# Mutations in a minibinder against a Ramlibacter Hpt domain-containing protein

The target was an Hpt domain-containing protein from Ramlibacter.

Target sequence: MTQLPPVVPGLDIERGLRQCGGRTPLYQALLRLYLQHSGGFGAELRGALARGDRAAAARMAHTLKGSSAQVGATRIEQLAAELESALRGQARVDDTLAQLAQLEPALSALLAALAPHLAPD

Starting binder sequence: HRRREEELEELLEELRRARERKEDFIDFLEDAISSIISALHHHHHHHHHHHYHRKKRLLREAREALRVAREIMEFFREEEEELEERIRRLRRQ

Folding the sequences together gives this model.
Amino acid sequence: MTQLPPVVPGLDIERGLRQCGGRTPLYQALLRLYLQHSGGFGAELRGALARGDRAAAARMAHTLKGSSAQVGATRIEQLAAELESALRGQARVDDTLAQLAQLEPALSALLAALAPHLAPD
Amino acid sequence: HRRREEELEELLEELRRARERKEDFIDFLEDAISSIISALHHHHHHHHHHHYHRKKRLLREAREALRVAREIMEFFREEEEELEERIRRLRRQ
Repeated sequence: MTQLPPVVPGLDIERGLRQCGGRTPLYQALLRLYLQHSGGFGAELRGALARGDRAAAARMAHTLKGSSAQVGATRIEQLAAELESALRGQARVDDTLAQLAQLEPALSALLAALAPHLAPD
Repeated sequence: HRRREEELEELLEELRRARERKEDFIDFLEDAISSIISALHHHHHHHHHHHYHRKKRLLREAREALRVAREIMEFFREEEEELEERIRRLRRQ
């Protein structure tokens, strides 16, 4: 049985667990989904921007914002929210790419910290 | 009273935020489940040889996502009901 350590950098476990009603197996399942679905974010967003599909890019940022909020990844949530706002507004593509460059290392670090503790069930 | 009205406005805003969090999370779940379904249909549409381990993994992921959806949505419903109850009680005072 895989167990989360008490501290994972970049993850507010207390908040994430509270948002799952204190149900540790539920929170772990949520974290597995997050790990499975968030790793490709950067490549997918760049692809959307390259084809000029700002609406798709904004939806991707929105999805990451919502999932990050639920698991307790508050830095990623903040960066995703800012990116979503820029994409739905009039920000230049270069500015949104710069925002993505801040988000990607933070997300990669979090997912790398999570992966050893979340064995497939 | 004026203080009661302020407390009511705070509870209504808290309820709005709870509903927003729920909707944001529903969007994530829909995206995750749709991705799994698309992967399963991709195997069928292209008539590729069945890869047992990949299909088994995708089905396990689907079952886990549905379990998470059911349990977290129940938690959101409980949160909304609690806030609605507190609002109703305050309005009766």

All structures and effects on binding were computed, and none has been tested by experiment.

## Helix 2 and the face opposite target H37

Variant 1 combined A62L/I72M in binder helix 2, where A62 had no steady target contact and I72 lay against target L26 and L30. It came out far behind the starting design in the prediction, with no reliable placement on the target. Flexible methionine may have fitted the leucines less well than branched isoleucine, but neither mutation was tested alone.

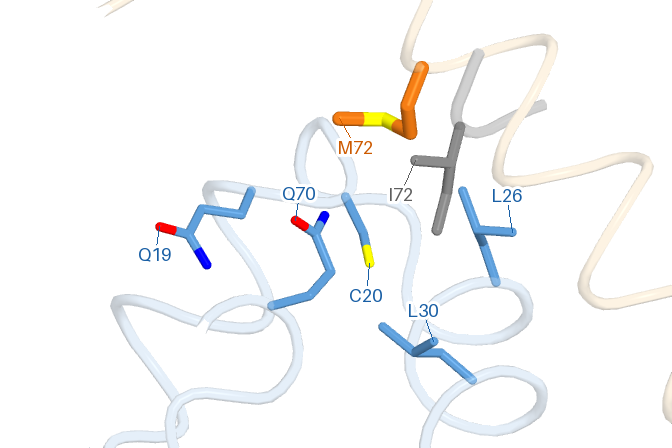
I72M near target Q19, C20, L26, L30 and Q70, overlaid on the earlier design's pose, with the old side chain gray, the new one orange and target residues blue. Each close-up shows one of several predicted models, with close polar atoms joined by dashes; the text counts only contacts that most of the models share.

Variant 2 carried S35K, at a helix 1 serine that only grazed target H37. The modelled interaction was essentially unchanged. K35 formed a salt bridge with target E44, while binder R67 came close to the like-charged target R32, possibly offsetting any benefit.

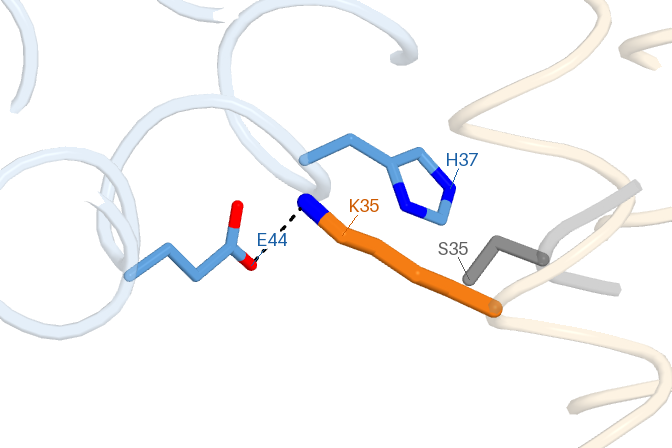
S35K with target H37 and E44.

Variant 3 paired A32E, at a helix 1 alanine resting against target H37, with R60F, at a helix 2 arginine without a steady target contact. The calculation strongly disfavored it and gave no dependable binding mode. A charge at position 32 may have been costly to bury, although R60F could also have been responsible.

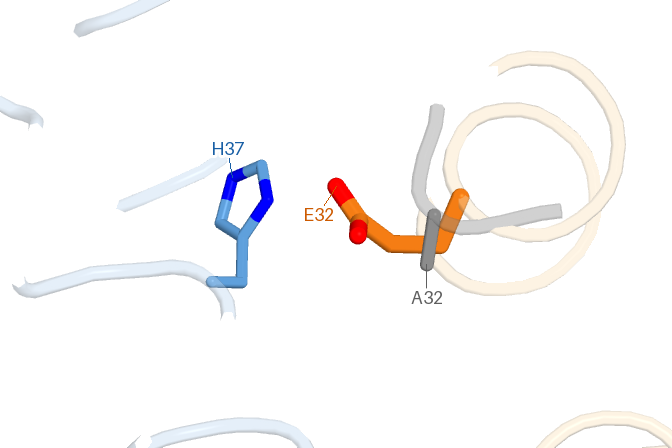
A32E with target H37.

Variant 4 replaced the same alanine beside target H37 through A32L alone. It fell far behind in the prediction and could not be docked with confidence. In this background, the larger side chain was apparently hard to accommodate even without a charge.

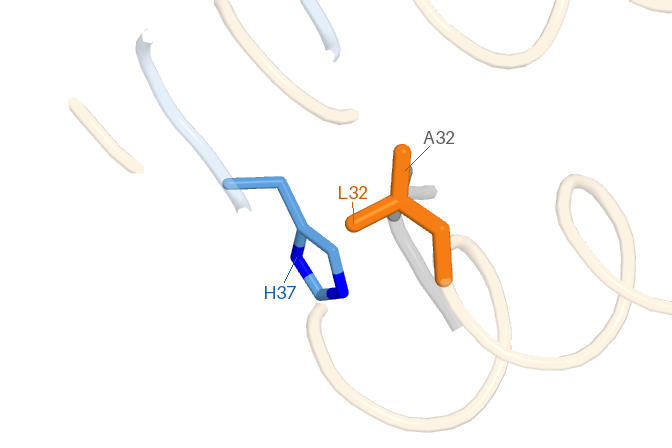
A32L with target H37.

## Helix 1 from position 20 to 28

In variant 5, E20R reversed the charge of a residue with no steady target contact. The prediction stayed about level, and R20 likewise stayed clear of the target. Small shifts elsewhere may have cancelled out: binder E78 gained a salt bridge to target R23, for example, while binder V68 lost contact with target L33.

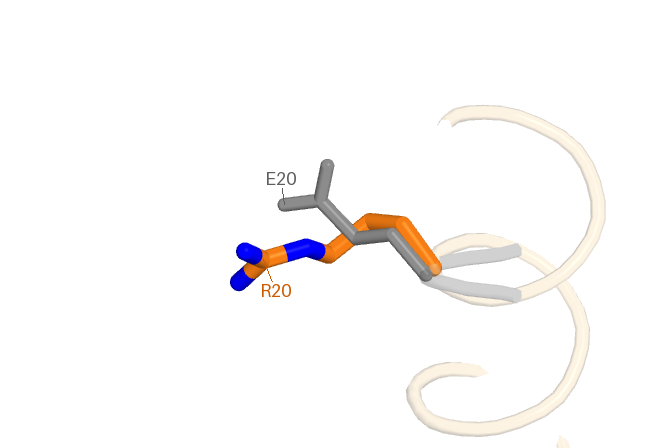
E20R, with no target residue near enough to be drawn.

Variant 6 introduced F28T, removing a ring that sat against target L33, T63 and S67. The modelled interaction became much weaker, and no trustworthy complex emerged. Threonine was probably too small and polar to fill the ring's place.

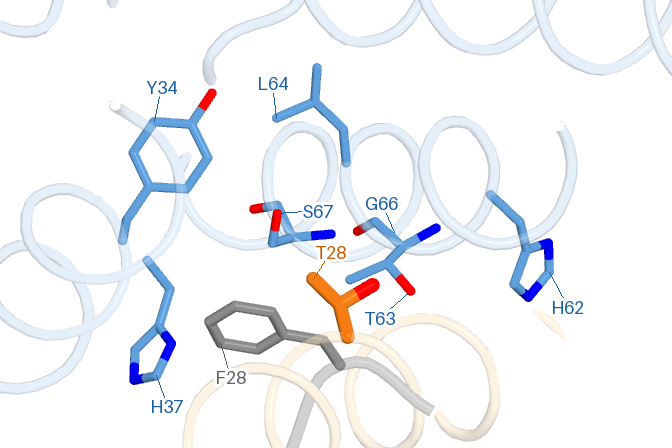
F28T overlaid on the earlier design's pose, with target Y34, H37, H62, T63, L64, G66 and S67.

Variant 7 carried D24L, at an aspartate in light contact with target H62, K65 and G66. The calculation disfavored it. L24 lay more closely against these residues, but in helix 2 binder E61 lost target Q36 and binder E64 lost target A29. A negative charge may have suited the neighborhood of the target's histidine and lysine better than a hydrocarbon did.

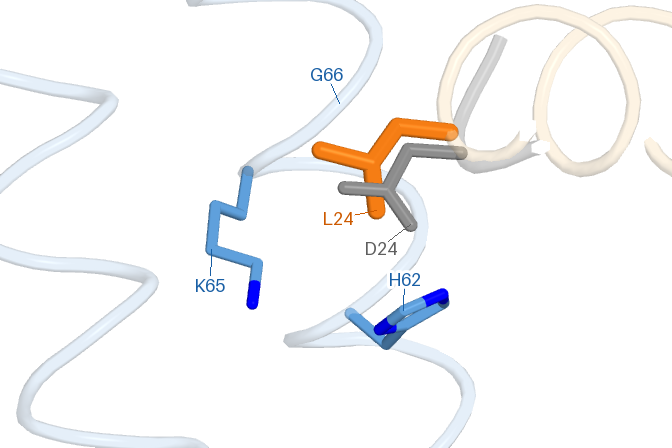
D24L with target H62, K65 and G66.

In variant 8, D27W replaced an aspartate that touched and hydrogen-bonded to target H62. It came out neither ahead nor behind in the prediction. W27 lay against target R59 and H62, and this broader contact may have compensated for the lost hydrogen bond.

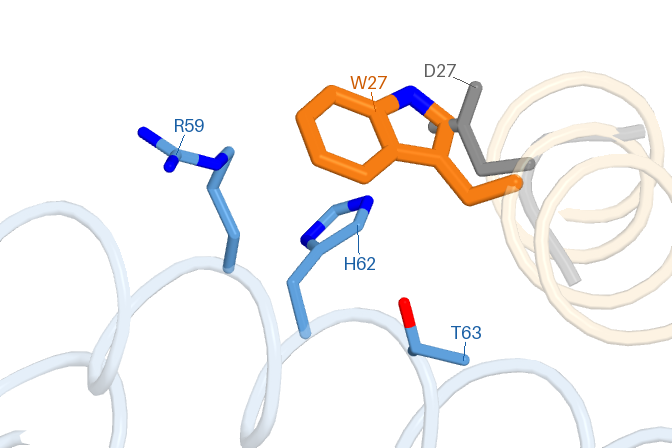
D27W with target R59, H62 and T63.

Variant 9, F28I, again removed the ring contacting target L33, T63 and S67. It was heavily disfavored by the calculation, leaving the binder's placement uncertain. Together with F28T, this suggested that the site needed the size and flat shape of phenylalanine, and that hydrophobicity alone was insufficient.

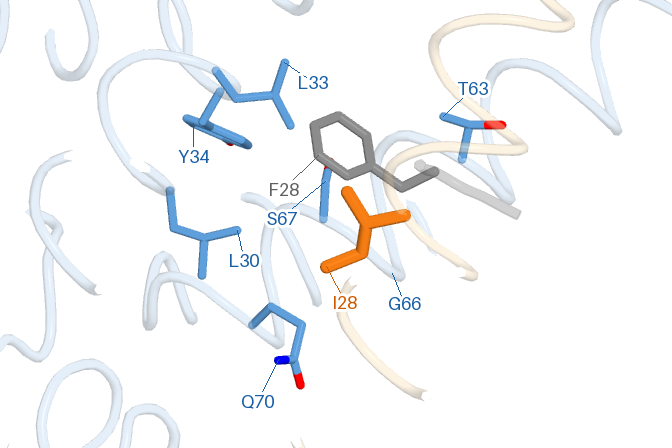
F28I with target L30, L33, Y34, T63, G66, S67 and Q70.

## The target's G21 loop and the histidines opposite helix 1

Variant 10 introduced F75Q in helix 2, where the phenylalanine lay against target Q19 and G21. It came out ahead in the prediction and became the current lead, so F75Q was carried forward. Q75 contacted target C20 and hydrogen-bonded to the backbone of target G21. Binder R21 also reached target Q19, although binder I72 lost target L30. The amide probably suited this loop because it could satisfy a backbone polar group, which a phenyl ring could not.

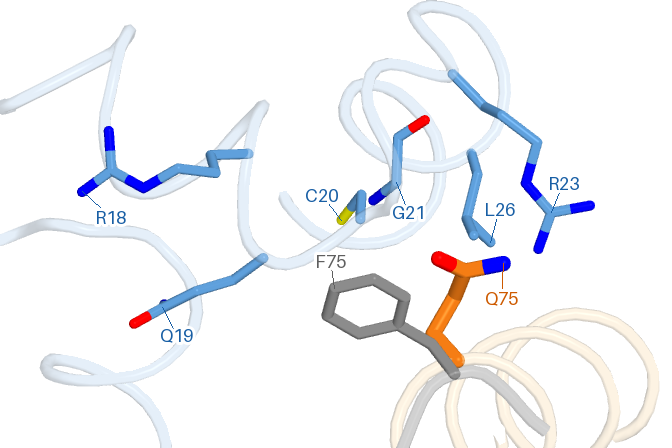
F75Q with target R18, Q19, C20, G21, R23 and L26.

Variant 11 added D27E to the current lead, in which D27 only brushed target H62 and T63. The modelled interaction hardly changed. E27 kept the same charge and marginal contacts, so the extra length apparently offered little.

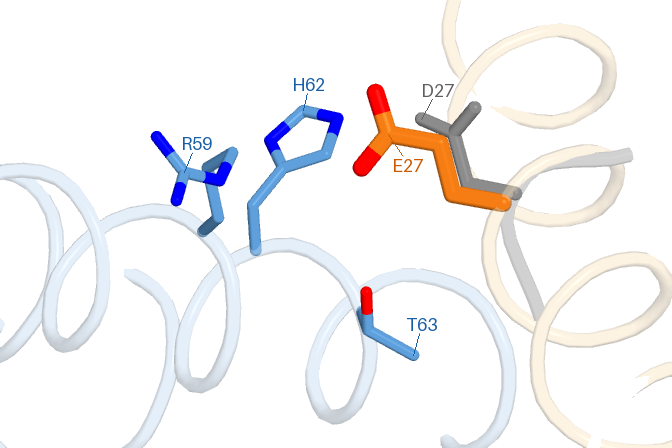
D27E with target R59, H62 and T63.

Variant 12 combined F28W/A32L. Binder F28 had contacted target L33, H37, T63 and S67, and binder A32 had contacted target H37. The calculation placed the variant far behind the current lead and found no convincing complex. Enlarging residues one helical turn apart may have crowded the interface, but A32L had already been disfavored alone, so the effect of tryptophan remained unresolved.

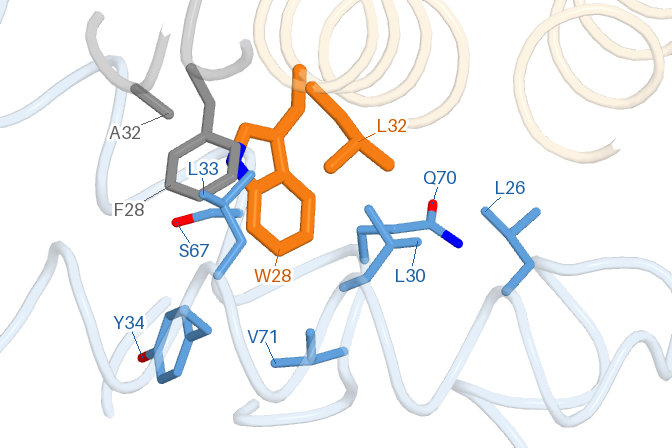
F28W/A32L with target L26, L30, L33, Y34, S67, Q70 and V71.

Variant 13 made A32L by itself in the current lead, again replacing the alanine against target H37. The modelled interaction weakened sharply, with no well-defined binding mode. Q75 evidently did not make leucine acceptable here.

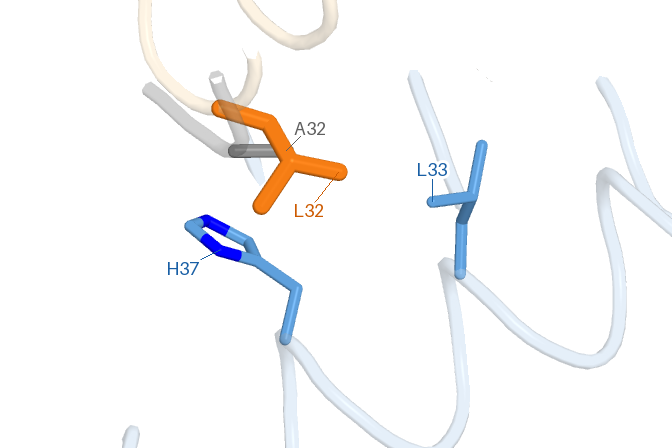
A32L with target L33 and H37.

Variant 14 carried I36L, at a helix 1 isoleucine that also touched target H37. The calculation showed no clear preference. L36 made no steady target contact, suggesting that the isoleucine's contact had contributed little.

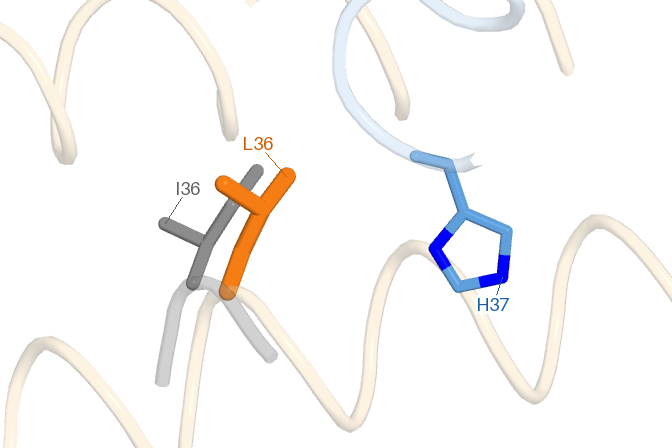
I36L with target H37.

Variant 15 joined A32E, opposite target H37, with Q75L, which removed the glutamine touching target C20 and bonded to the target G21 backbone. It trailed the current lead by a wide margin in the prediction and lacked a credible placement. Leucine could not supply that hydrogen bond, and glutamate may have been poorly accommodated, but the two effects could not be separated.

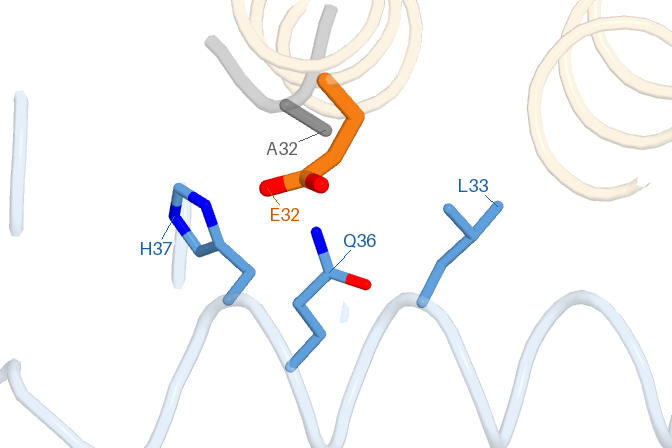
A32E with target L33, Q36 and H37.

## Both helices around target L33

Variant 16 combined D27E/E64L. Binder D27 had grazed target H62 and T63, while E64 in helix 2 had touched target A29 and formed a salt bridge with target R32. The prediction was about even with the current lead. E27 hydrogen-bonded to target H62, L64 lay against target A29, R32 and L33, and binder D31 gained a hydrogen bond to target H37. These gains may have balanced the lost salt bridge.

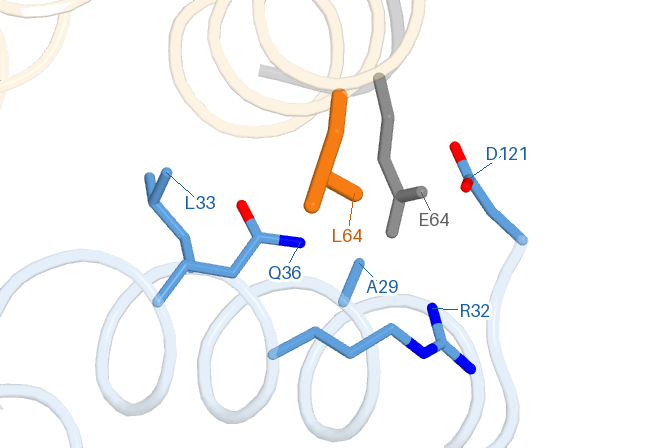
E64L with target A29, R32, L33, Q36 and D121.

Variant 17 paired A32L, at the alanine against target H37, with E61L, at a helix 2 glutamate that only skimmed target Q36. The modelled interaction became stronger, and both mutations were kept. L32 contacted target L33 and H37, L61 settled against target Q36, and binder D31 hydrogen-bonded to target H37. Binder D24 lost a hydrogen bond to target H62, and binder F28 lost contact with target L33.

Only E61L distinguished this variant from variant 13, so it changed how L32 fared. The two leucines may have formed a nonpolar patch that allowed the helices to seat differently. E61L was never tested alone, leaving open whether L32 itself added anything.

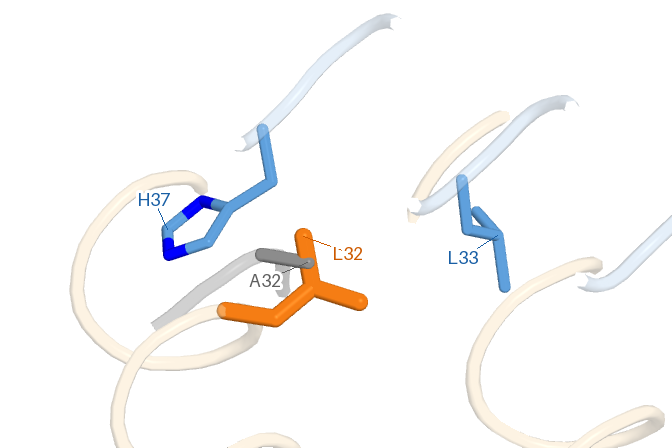
A32L with target L33 and H37.

## What the predictions favored against this target

The best design overall was variant 17, carrying A32L/E61L/F75Q. It came out far ahead of the starting design in the prediction, with a confidently modelled interface.

Final binder sequence: HRRREEELEELLEELRRARERKEDFIDFLEDLISSIISALHHHHHHHHHHHYHRKKRLLRLAREALRVAREIMEQFREEEEELEERIRRLRRQ

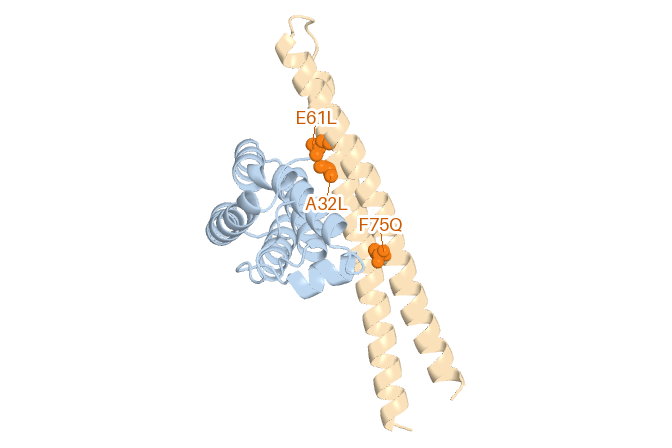
The whole final complex, with the target pale blue, the binder pale orange and side chains that differ from the start as orange spheres.

The modelled interface centered on nonpolar binder residues F25, L32, A65, V68 and I72 covering target L26, A29, L30 and L33. Around them, binder E64 and E71 paired with target R32 and R23, binder D27 and D31 with target H62 and H37, and binder R21 with target Q19 and Q70. Most of these binder positions were never mutated, so their roles were inferred from the structures.

The predictions favored phenylalanine at binder position 28 against target H37, T63 and S67, a hydrogen-bonding glutamine at 75 beside the target's G21 loop, and leucines at 32 and 61 together. They argued against threonine or isoleucine at 28, leucine in place of aspartate at 24, and leucine at 32 while E61 remained. Glutamate at 32 appeared only in strongly disfavored double mutants. The substitutions tried at binder positions 20, 27, 35 and 36 made little predicted difference.